# Shaping a minibinder against HybE

HybE is a protein of the hydrogenase-2 operon in Escherichia coli. The site considered here combines a helix, the loop that follows it, a nearby tryptophan and a serine-bearing strand.

Target sequence: MTEEIAGFQTSPKAQVQAAFEEIARRSMHDLSFLHPSMPVYVSDFTLFEGQWTGCVITPWMLSAVIFPGPDQLWPLRKVSEKIGLQLPYGTMTFTVGELDGVSQYLSCSLMSPLSHSMSIEEGQRLTDDCARMILSLPVTNPDVPHAGRRALLFGRRSGENA

Starting binder, 79 residues: PSFNTFMKEMLKKLEKYLEGNPDNKELTKIRDELRWLIENDLEIFYEAYINYLLGYLKEKGIPLYDELDSDYREFLASQ

The two are predicted to dock like this:
């Protein structure tokens, strides 16, 4: 039996929020590198090429994240595997991770660790801005077709015959 | 090499430096936190913690910074 990960029919925002909150709760021991007050915050997720794409900020990092979309089956991958993706903003390298109780996902660190001087408002605004930025063409680039698109992230669609 | 193996080697170098510099209480706390993260396999925190440690060493002008920064750059290039 080939192990596969079923995608989310609706935005996984609430599940992702809860999973990162649990990591923060379980692992917090007044560690020096953590932002003193930044709560977990998850941007809205947008479907990009059928996958839930957004950003998350936690007490220790701000990352872009991708989760399997509606009617998708992802092949099970090795945690820590690196995968290059062509996003509208540019090529980004993602790492395979796993959220307990949710699914495997892809993450790309945008800020790690956070500045202690960052306010909660600044952090949440930055998270939403980054979620929009990674799905936008760079200002200095003309409209360019997505050469080298990495369709390898998709398994077969749920409901297709094997 | 695995990220965990890299972190263990970095911890050894930090411990050696502290044997010669035992009065640095802040760096001692950092060493203890790093050890705890490694012992508990909290890999999700490793990147943030390495950058925090390197930032501290650089800010304080601690010579260990040069070696650890070079090691980390080599580790990233090997991935």
């Amino acid at each position: 039996m080939t192990e596969e990960i079923a995608g989310f029919q609706t935005s996984p925002k609430a599940q992702v929020q809860a999973a990162f909150e649990e990591i923060a709760r379980r692992s917090m021991h007044d560690l020096s590198f953590l932002h003193p007050s930044m709560p977990v915050y998850v941007s809205d997720f947008t479907l990009f090429e059928g996958q839930w794409t957004g950003c998350v900020i936690t007490p220790w990092m701000l990352s872009a994240v991708i989760f399997p979309g509606p009617d998708q089956l992802w092949p099970l991958r090795k945690v820590s595997e690196k995968i290059g993706l062509q996003l509208p903003y540019g090529t980004m390298t993602f790492t395979v991770g796993e959220l307990d109780g949710v699914s495997q996902y892809l993450s790309c660190s945008l800020m790690s660790p956070l500045s202690h001087s960052m306010s909660i408002e600044e952090g949440q605004r930055l998270t939403d801005d980054c979620a929009r930025m990674i799905l936008s063409l760079p200002v200095t680039n003309p409209d360019v077709p997505h050469a080298g698109r990495r369709a390898l992230l998709f398994g077969r669609r749920s409901g297709e015959n094997a | 090499p695995s990220f965990n193996t890299f972190m263990k080697e970095m911890l050894k170098k930090l411990e050696k430096y502290l044997e010669g510099n035992p009065d640095n209480k802040e760096l001692t706390k950092i060493r203890d936190e790093l050890r705890w993260l490694i012992e508990n396999d909290l890999e999700i925190f490793y990147e943030a913690y390495i950058n925090y440690l390197l930032g501290y060493l650089k800010e304080k002008g601690i010579p260990l910074y040069d070696e650890l920064d070079s090691d980390y750059r080599e580790f990233l290039a090997s991935q």

The binder's second helix lies against the target loop around Leu31, while its third meets target Phe33, Trp60 and Ser112. All structures and outcomes here are computed, not measured. Each mutant is made from and compared with the baseline, the best design so far.

## The target loop and its aromatic neighbors

The model suggests that swapping binder Trp36 to Glu and Tyr56 to Phe leaves affinity higher than before. Trp36 rests against target His29 and Leu31, whereas Glu36 has no lasting partner, nor does either residue at 56. The contacts do not explain the gain. Both swaps enter the baseline.

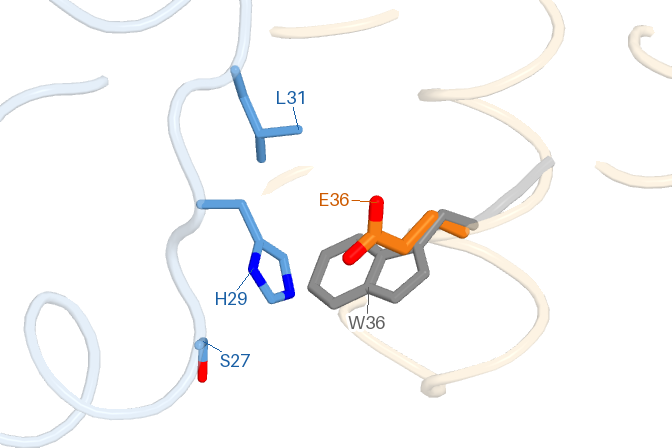
Trp36 to Glu near target Ser27, His29 and Leu31, with the old side chain gray, the new orange and target residues blue. Dashes in these pictures mark polar contacts in a single prediction; only those that persist from model to model count as bonds in the text.

Adding Glu36 to Leu, Phe45 to Ile, Tyr49 to Asn and Tyr52 to Met should make predicted binding far weaker. The three replaced rings all touch target Phe33, and the mutant cannot be placed reliably. Stripping this aromatic cluster is a plausible cause.

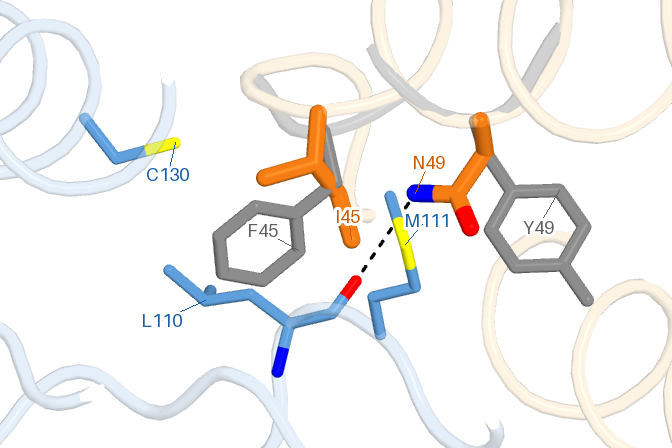
Phe45 to Ile and Tyr49 to Asn near target Leu110, Met111 and Cys130, with the old binder overlaid on the new pose.

For this binder, combining Leu42 to Asn, Ala48 to Lys, Tyr49 to Phe and Asn51 to Tyr is predicted to hinder binding severely. No dependable complex emerges. Ala48 normally nestles among target Phe33, Trp60 and Pro113, probably too snugly for lysine, and Asn51 hydrogen-bonds to the backbone of target Ser112.

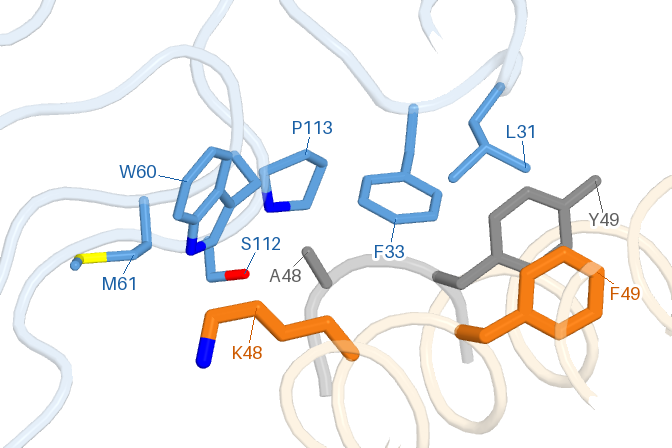
Ala48 to Lys and Tyr49 to Phe near target Phe33, Trp60 and Pro113.

For the mutant with Glu33 to Asp, Glu36 to Trp and Glu59 to Asp, computed binding strength grows. The shorter Asp33 keeps the hydrogen bonds to target Ser32, Trp36 covers target Ser27, His29 and Leu31, and position 59 stays out of contact. Binder Lys29 now bonds to the backbone of target Asp30, and binder Leu37 reaches target Leu31 and Phe33, suggesting a better-seated helix. All three swaps carry forward.

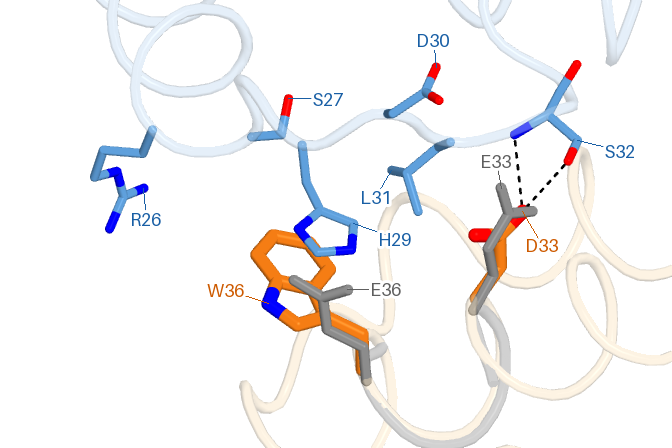
Glu33 to Asp and Glu36 to Trp near target His29, Leu31 and Ser32.

## The hydrophobic patch around target Trp60

Bearing Gly20 to Asp, Phe45 to Leu, Leu53 to Ala and Phe56 to Tyr, the binder is expected to bind less strongly. Leu45 keeps target Phe33 and Trp60 but lacks the ring's reach to Ile23, Ser27 and Leu34. New hydrogen bonds to target Arg26 and His29 form elsewhere. The other swaps lie off the interface, yet could cost something through the binder's fold.

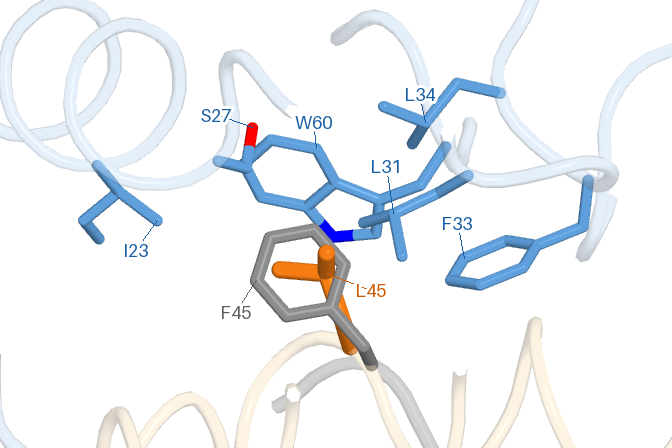
Phe45 to Leu near target Ile23, Phe33, Leu34 and Trp60.

The modeled complex suggests that Pro1 to Met, Trp36 to Phe and Ile44 to Met barely change binding. The smaller Phe36 retains only target His29, while the longer Met44 adds target Phe20 to Ile23 and Trp60. Position 1 makes no contact. Loss and gain may cancel, and the baseline stands.

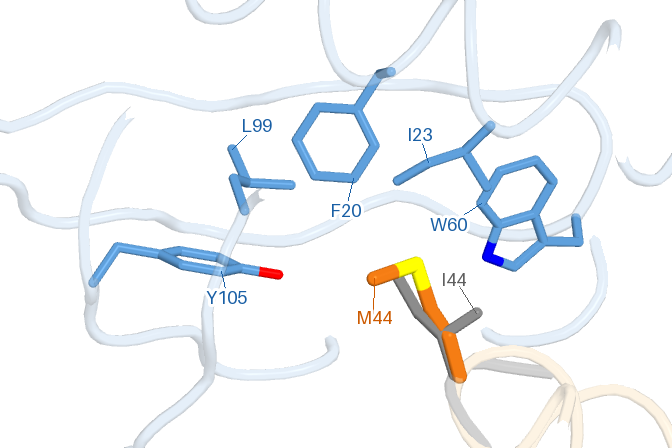
Ile44 to Met near target Phe20, Ile23 and Trp60.

According to the model, Glu47 to Tyr, Ala48 to Trp, Tyr49 to Met and Asn51 to Ala leave affinity far lower. The binder's placement becomes uncertain. The swaps remove the side chains that hydrogen-bond to target Ser109 and the Ser112 backbone, alter a neighbor of target Phe33, and put a bulky ring where a methyl group sat. Crowding and lost polar bonds may both contribute.

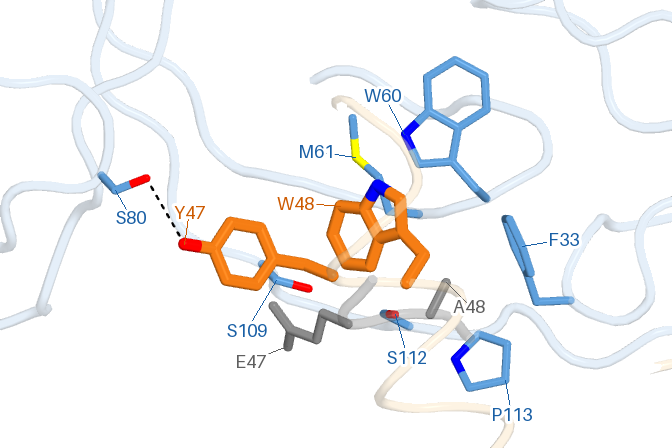
Ala48 to Trp and Glu47 to Tyr near target Trp60, Ser109 and Ser112.

Introducing Lys29 to Arg, Trp36 to Leu, Leu37 to Val and Ala48 to Ile should weaken modeled binding. The binder docks differently: Arg29 lacks the bond to target Asp30, Leu36 and Val37 leave the loop for the area around target Met133, and Ile48 lands on target Tyr89 and Gly90. A branched residue at 48 may not fit the original site.

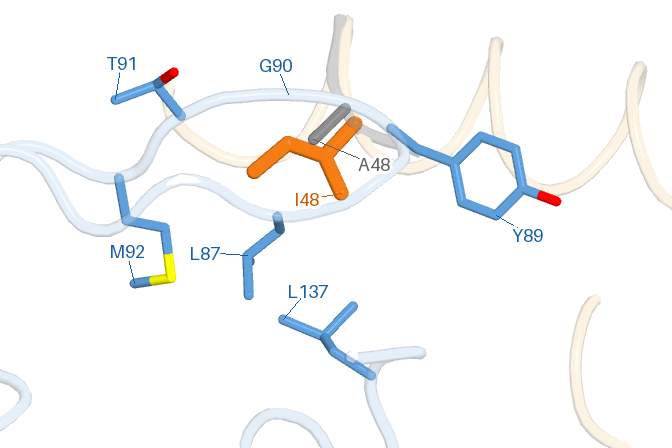
Ala48 to Ile near target Tyr89 and Gly90, with the old binder overlaid on the new pose.

Together, Lys29 to Ala, Trp36 to His, Ile44 to Ser and Glu47 to Thr greatly hinder predicted binding. With no trustworthy pose, only the old contacts offer clues. The original residues span the site, touching target Asp30, Leu31, Trp60 and Ser109 respectively, so shortening them all probably weakens several supports at once.

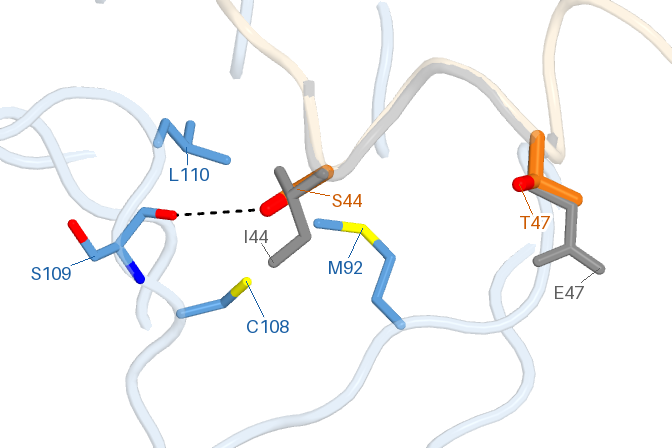
Ile44 to Ser and Glu47 to Thr near target Met92 and Ser109, with the old binder overlaid on the new pose.

With Lys29 to Arg, Leu37 to Thr, Ile44 to Val and Phe45 to Tyr, computed binding strength shrinks sharply. Arg29 bonds to target Ser32 instead of Asp30, and the smaller Thr37 and Val44 lose their hold on the target. Tyr45 trades target Phe33 and Leu34 for Met28, and binder Glu47 leaves the strand. Thinner hydrophobic packing is a likely contributor.

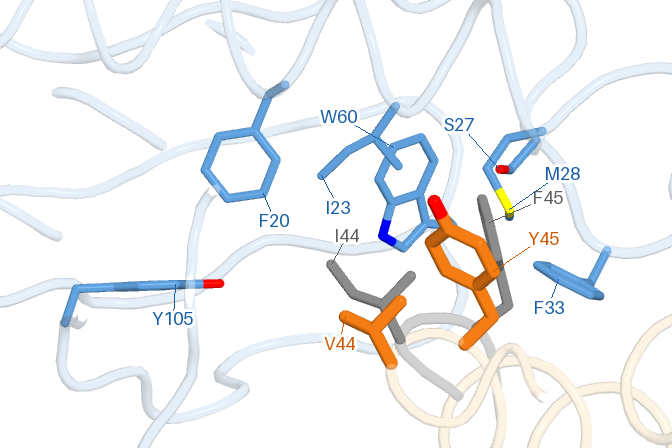
Phe45 to Tyr and Ile44 to Val near target Ile23, Met28, Phe33 and Trp60.

Carrying Trp36 to Ser and Ile44 to Met, the binder is predicted to bind with about unchanged strength. Ser36 gives up the tryptophan's contacts, Met44 again reaches target Phe20, and binder Lys29 forms a salt bridge with target Asp30. The large ring at 36 appears dispensable in this setting, though the baseline keeps it.

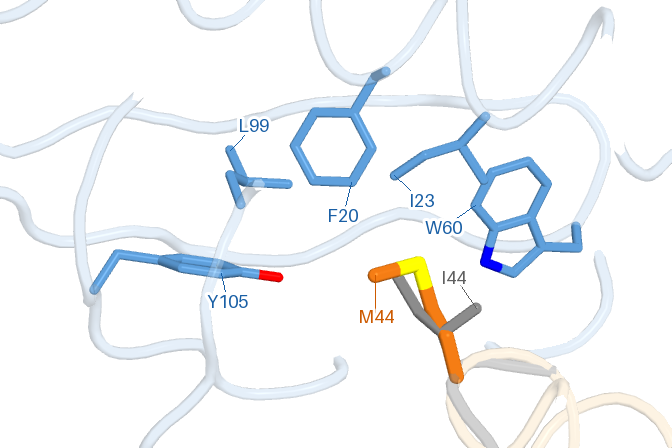
Ile44 to Met beside target Phe20, Ile23, Trp60 and Tyr105.

## Along the target helix

In the modeled complex, Lys12 to Ala, Ile44 to Glu and Phe45 to Leu do not appreciably change binding. Glu44 still leans on target Ile23 and meets Trp60 through a backbone hydrogen bond. Leu45 again keeps only target Phe33 and Trp60, while the backbone of binder Asn40 and Asp41 bonds to target Arg26. Position 12 is off the interface. Leucine can thus be tolerated at 45, but the baseline stays.

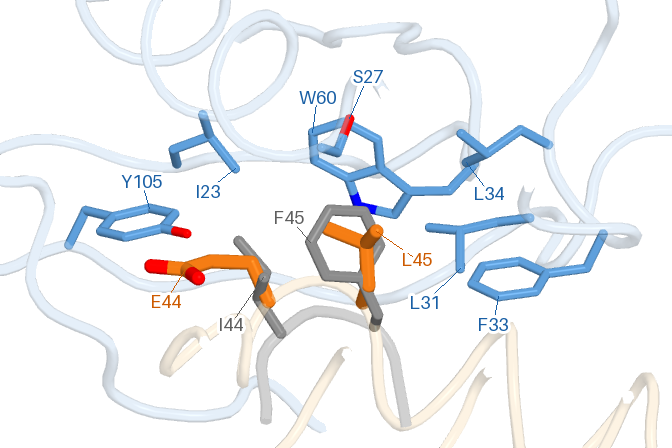
Phe45 to Leu and Ile44 to Glu near target Ile23, Phe33 and Trp60.

The model suggests that Leu34 to Ile, Leu42 to Glu, Phe45 to Met and Tyr49 to Ala leave affinity slightly higher. Where Leu42 had no steady partner, Glu42 forms a salt bridge with target Arg26 and a hydrogen bond to Ser27. Met45 holds target Ser27, Phe33 and Trp60 but releases Ile23 and Leu34. Ala49 still touches target Phe33, and binder position 34 remains out of contact. The charge pair may outweigh the lost packing. All four swaps join the baseline.

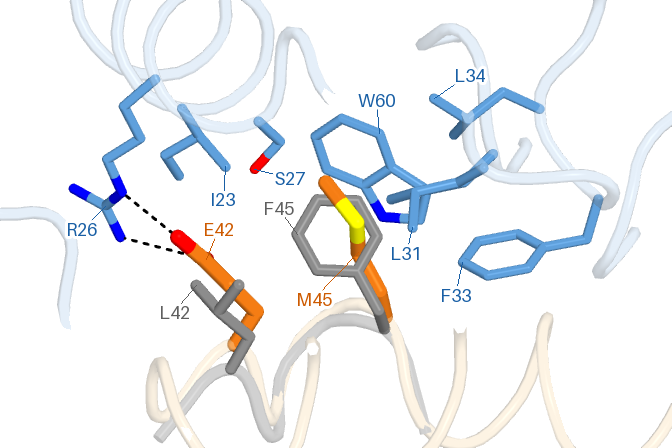
Phe45 to Met and Leu42 to Glu near target Arg26, Ser27 and Phe33.

Adding Asp32 to Ser, Ile44 to Met, Met45 to Leu and Leu76 to Lys to the binder should make little difference to predicted binding. Met44 gains target Phe20, Leu45 loses target Ser27, Lys76 only grazes target Lys82, and binder position 32 has no partner. The patch seems to accept similar hydrophobic side chains. None of these swaps is kept.

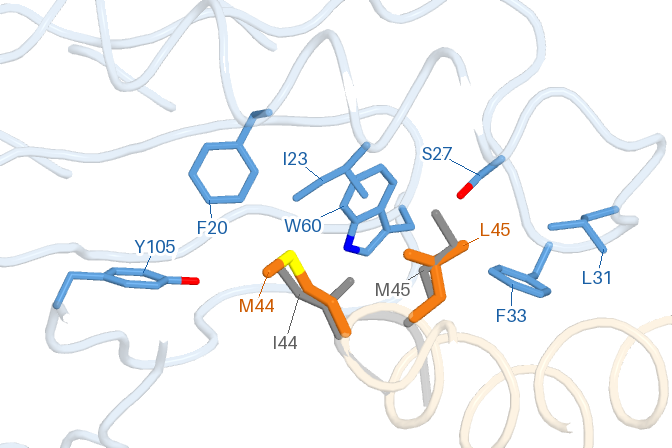
Met45 to Leu and Ile44 to Met near target Phe20, Ser27 and Trp60.

## Between target Phe33 and Pro113

For this binder, Lys29 to Arg, Leu37 to Glu, Tyr52 to Ser and Gln79 to Trp are expected to hinder binding greatly. Arg29 adds a salt bridge with target Asp30, and Trp79 settles against target Ser80 and Lys82. However, Glu37 brings a charge against hydrophobic target Leu31 and Phe33, and Ser52 merely brushes target Phe33 and Pro113, which tyrosine covered. Gains at the rim apparently cannot repay damage at the center.

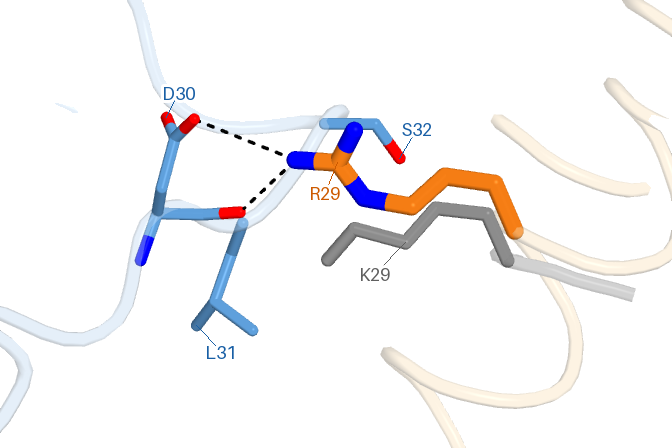
Lys29 to Arg near target Asp30, Leu31 and Ser32.

For the mutant with Trp36 to Leu, Met45 to Ile and Ala48 to Gln, predicted binding strength falls steeply. Leu36 retains only target His29, and Ile45 loses target Ser27. Gln48 hydrogen-bonds to target Ser112 and the Phe33 backbone, but binder Glu47 loses the strand and binder Tyr52 parts from target Pro113. The longer residue at 48 may wedge its neighbors away.

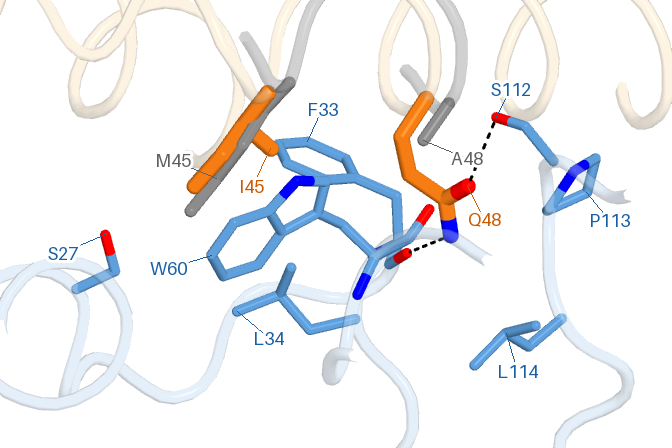
Ala48 to Gln and Met45 to Ile near target Phe33, Trp60, Ser112 and Pro113.

## What the HybE site favors

The best design carries Glu33 to Asp, Leu34 to Ile, Leu42 to Glu, Phe45 to Met, Tyr49 to Ala, Tyr56 to Phe and Glu59 to Asp. Its interface is confidently modeled, and its predicted binding is far better than the starting binder's.

Final sequence: PSFNTFMKEMLKKLEKYLEGNPDNKELTKIRDDIRWLIENDEEIMYEAAINYLLGFLKDKGIPLYDELDSDYREFLASQ

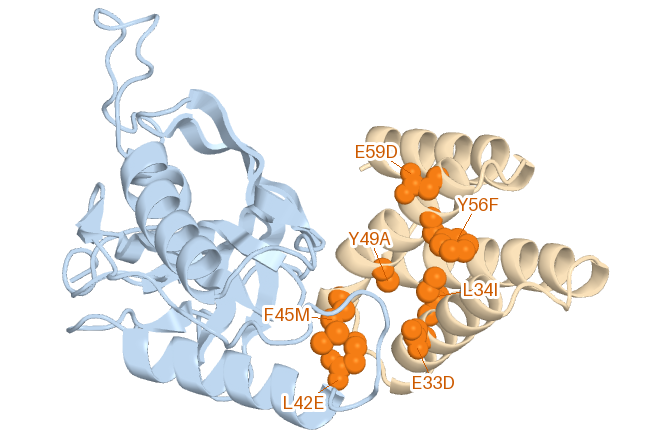
The final complex, with the target pale blue, the binder pale orange and side chains that differ from the start as orange spheres.

Because every mutant combines swaps, preferences at single positions are inferences. At the center, the predictions favor a tiny Ala48 among target Phe33, Trp60 and Pro113, with hydrophobic Leu37 and aromatic Tyr52 of the binder covering that phenylalanine. Around it they favor polar anchors: Lys29 and Asp33 for target Asp30 and Ser32, Glu47 and Asn51 for target Ser109 and Ser112, and perhaps an acidic residue at 42 for target Arg26.

Binder position 45 accepts Met, Phe or Leu, whereas Ile and Tyr appear only in much poorer mutants. Position 44 accepts Ile, Met and even Glu, all of which reach target Ile23, and neither 36 nor 49 requires a ring. The predictions argue against enlarging 48, shortening 44 or 52, making 37 polar, or giving up the hydrogen bonds to the target strand.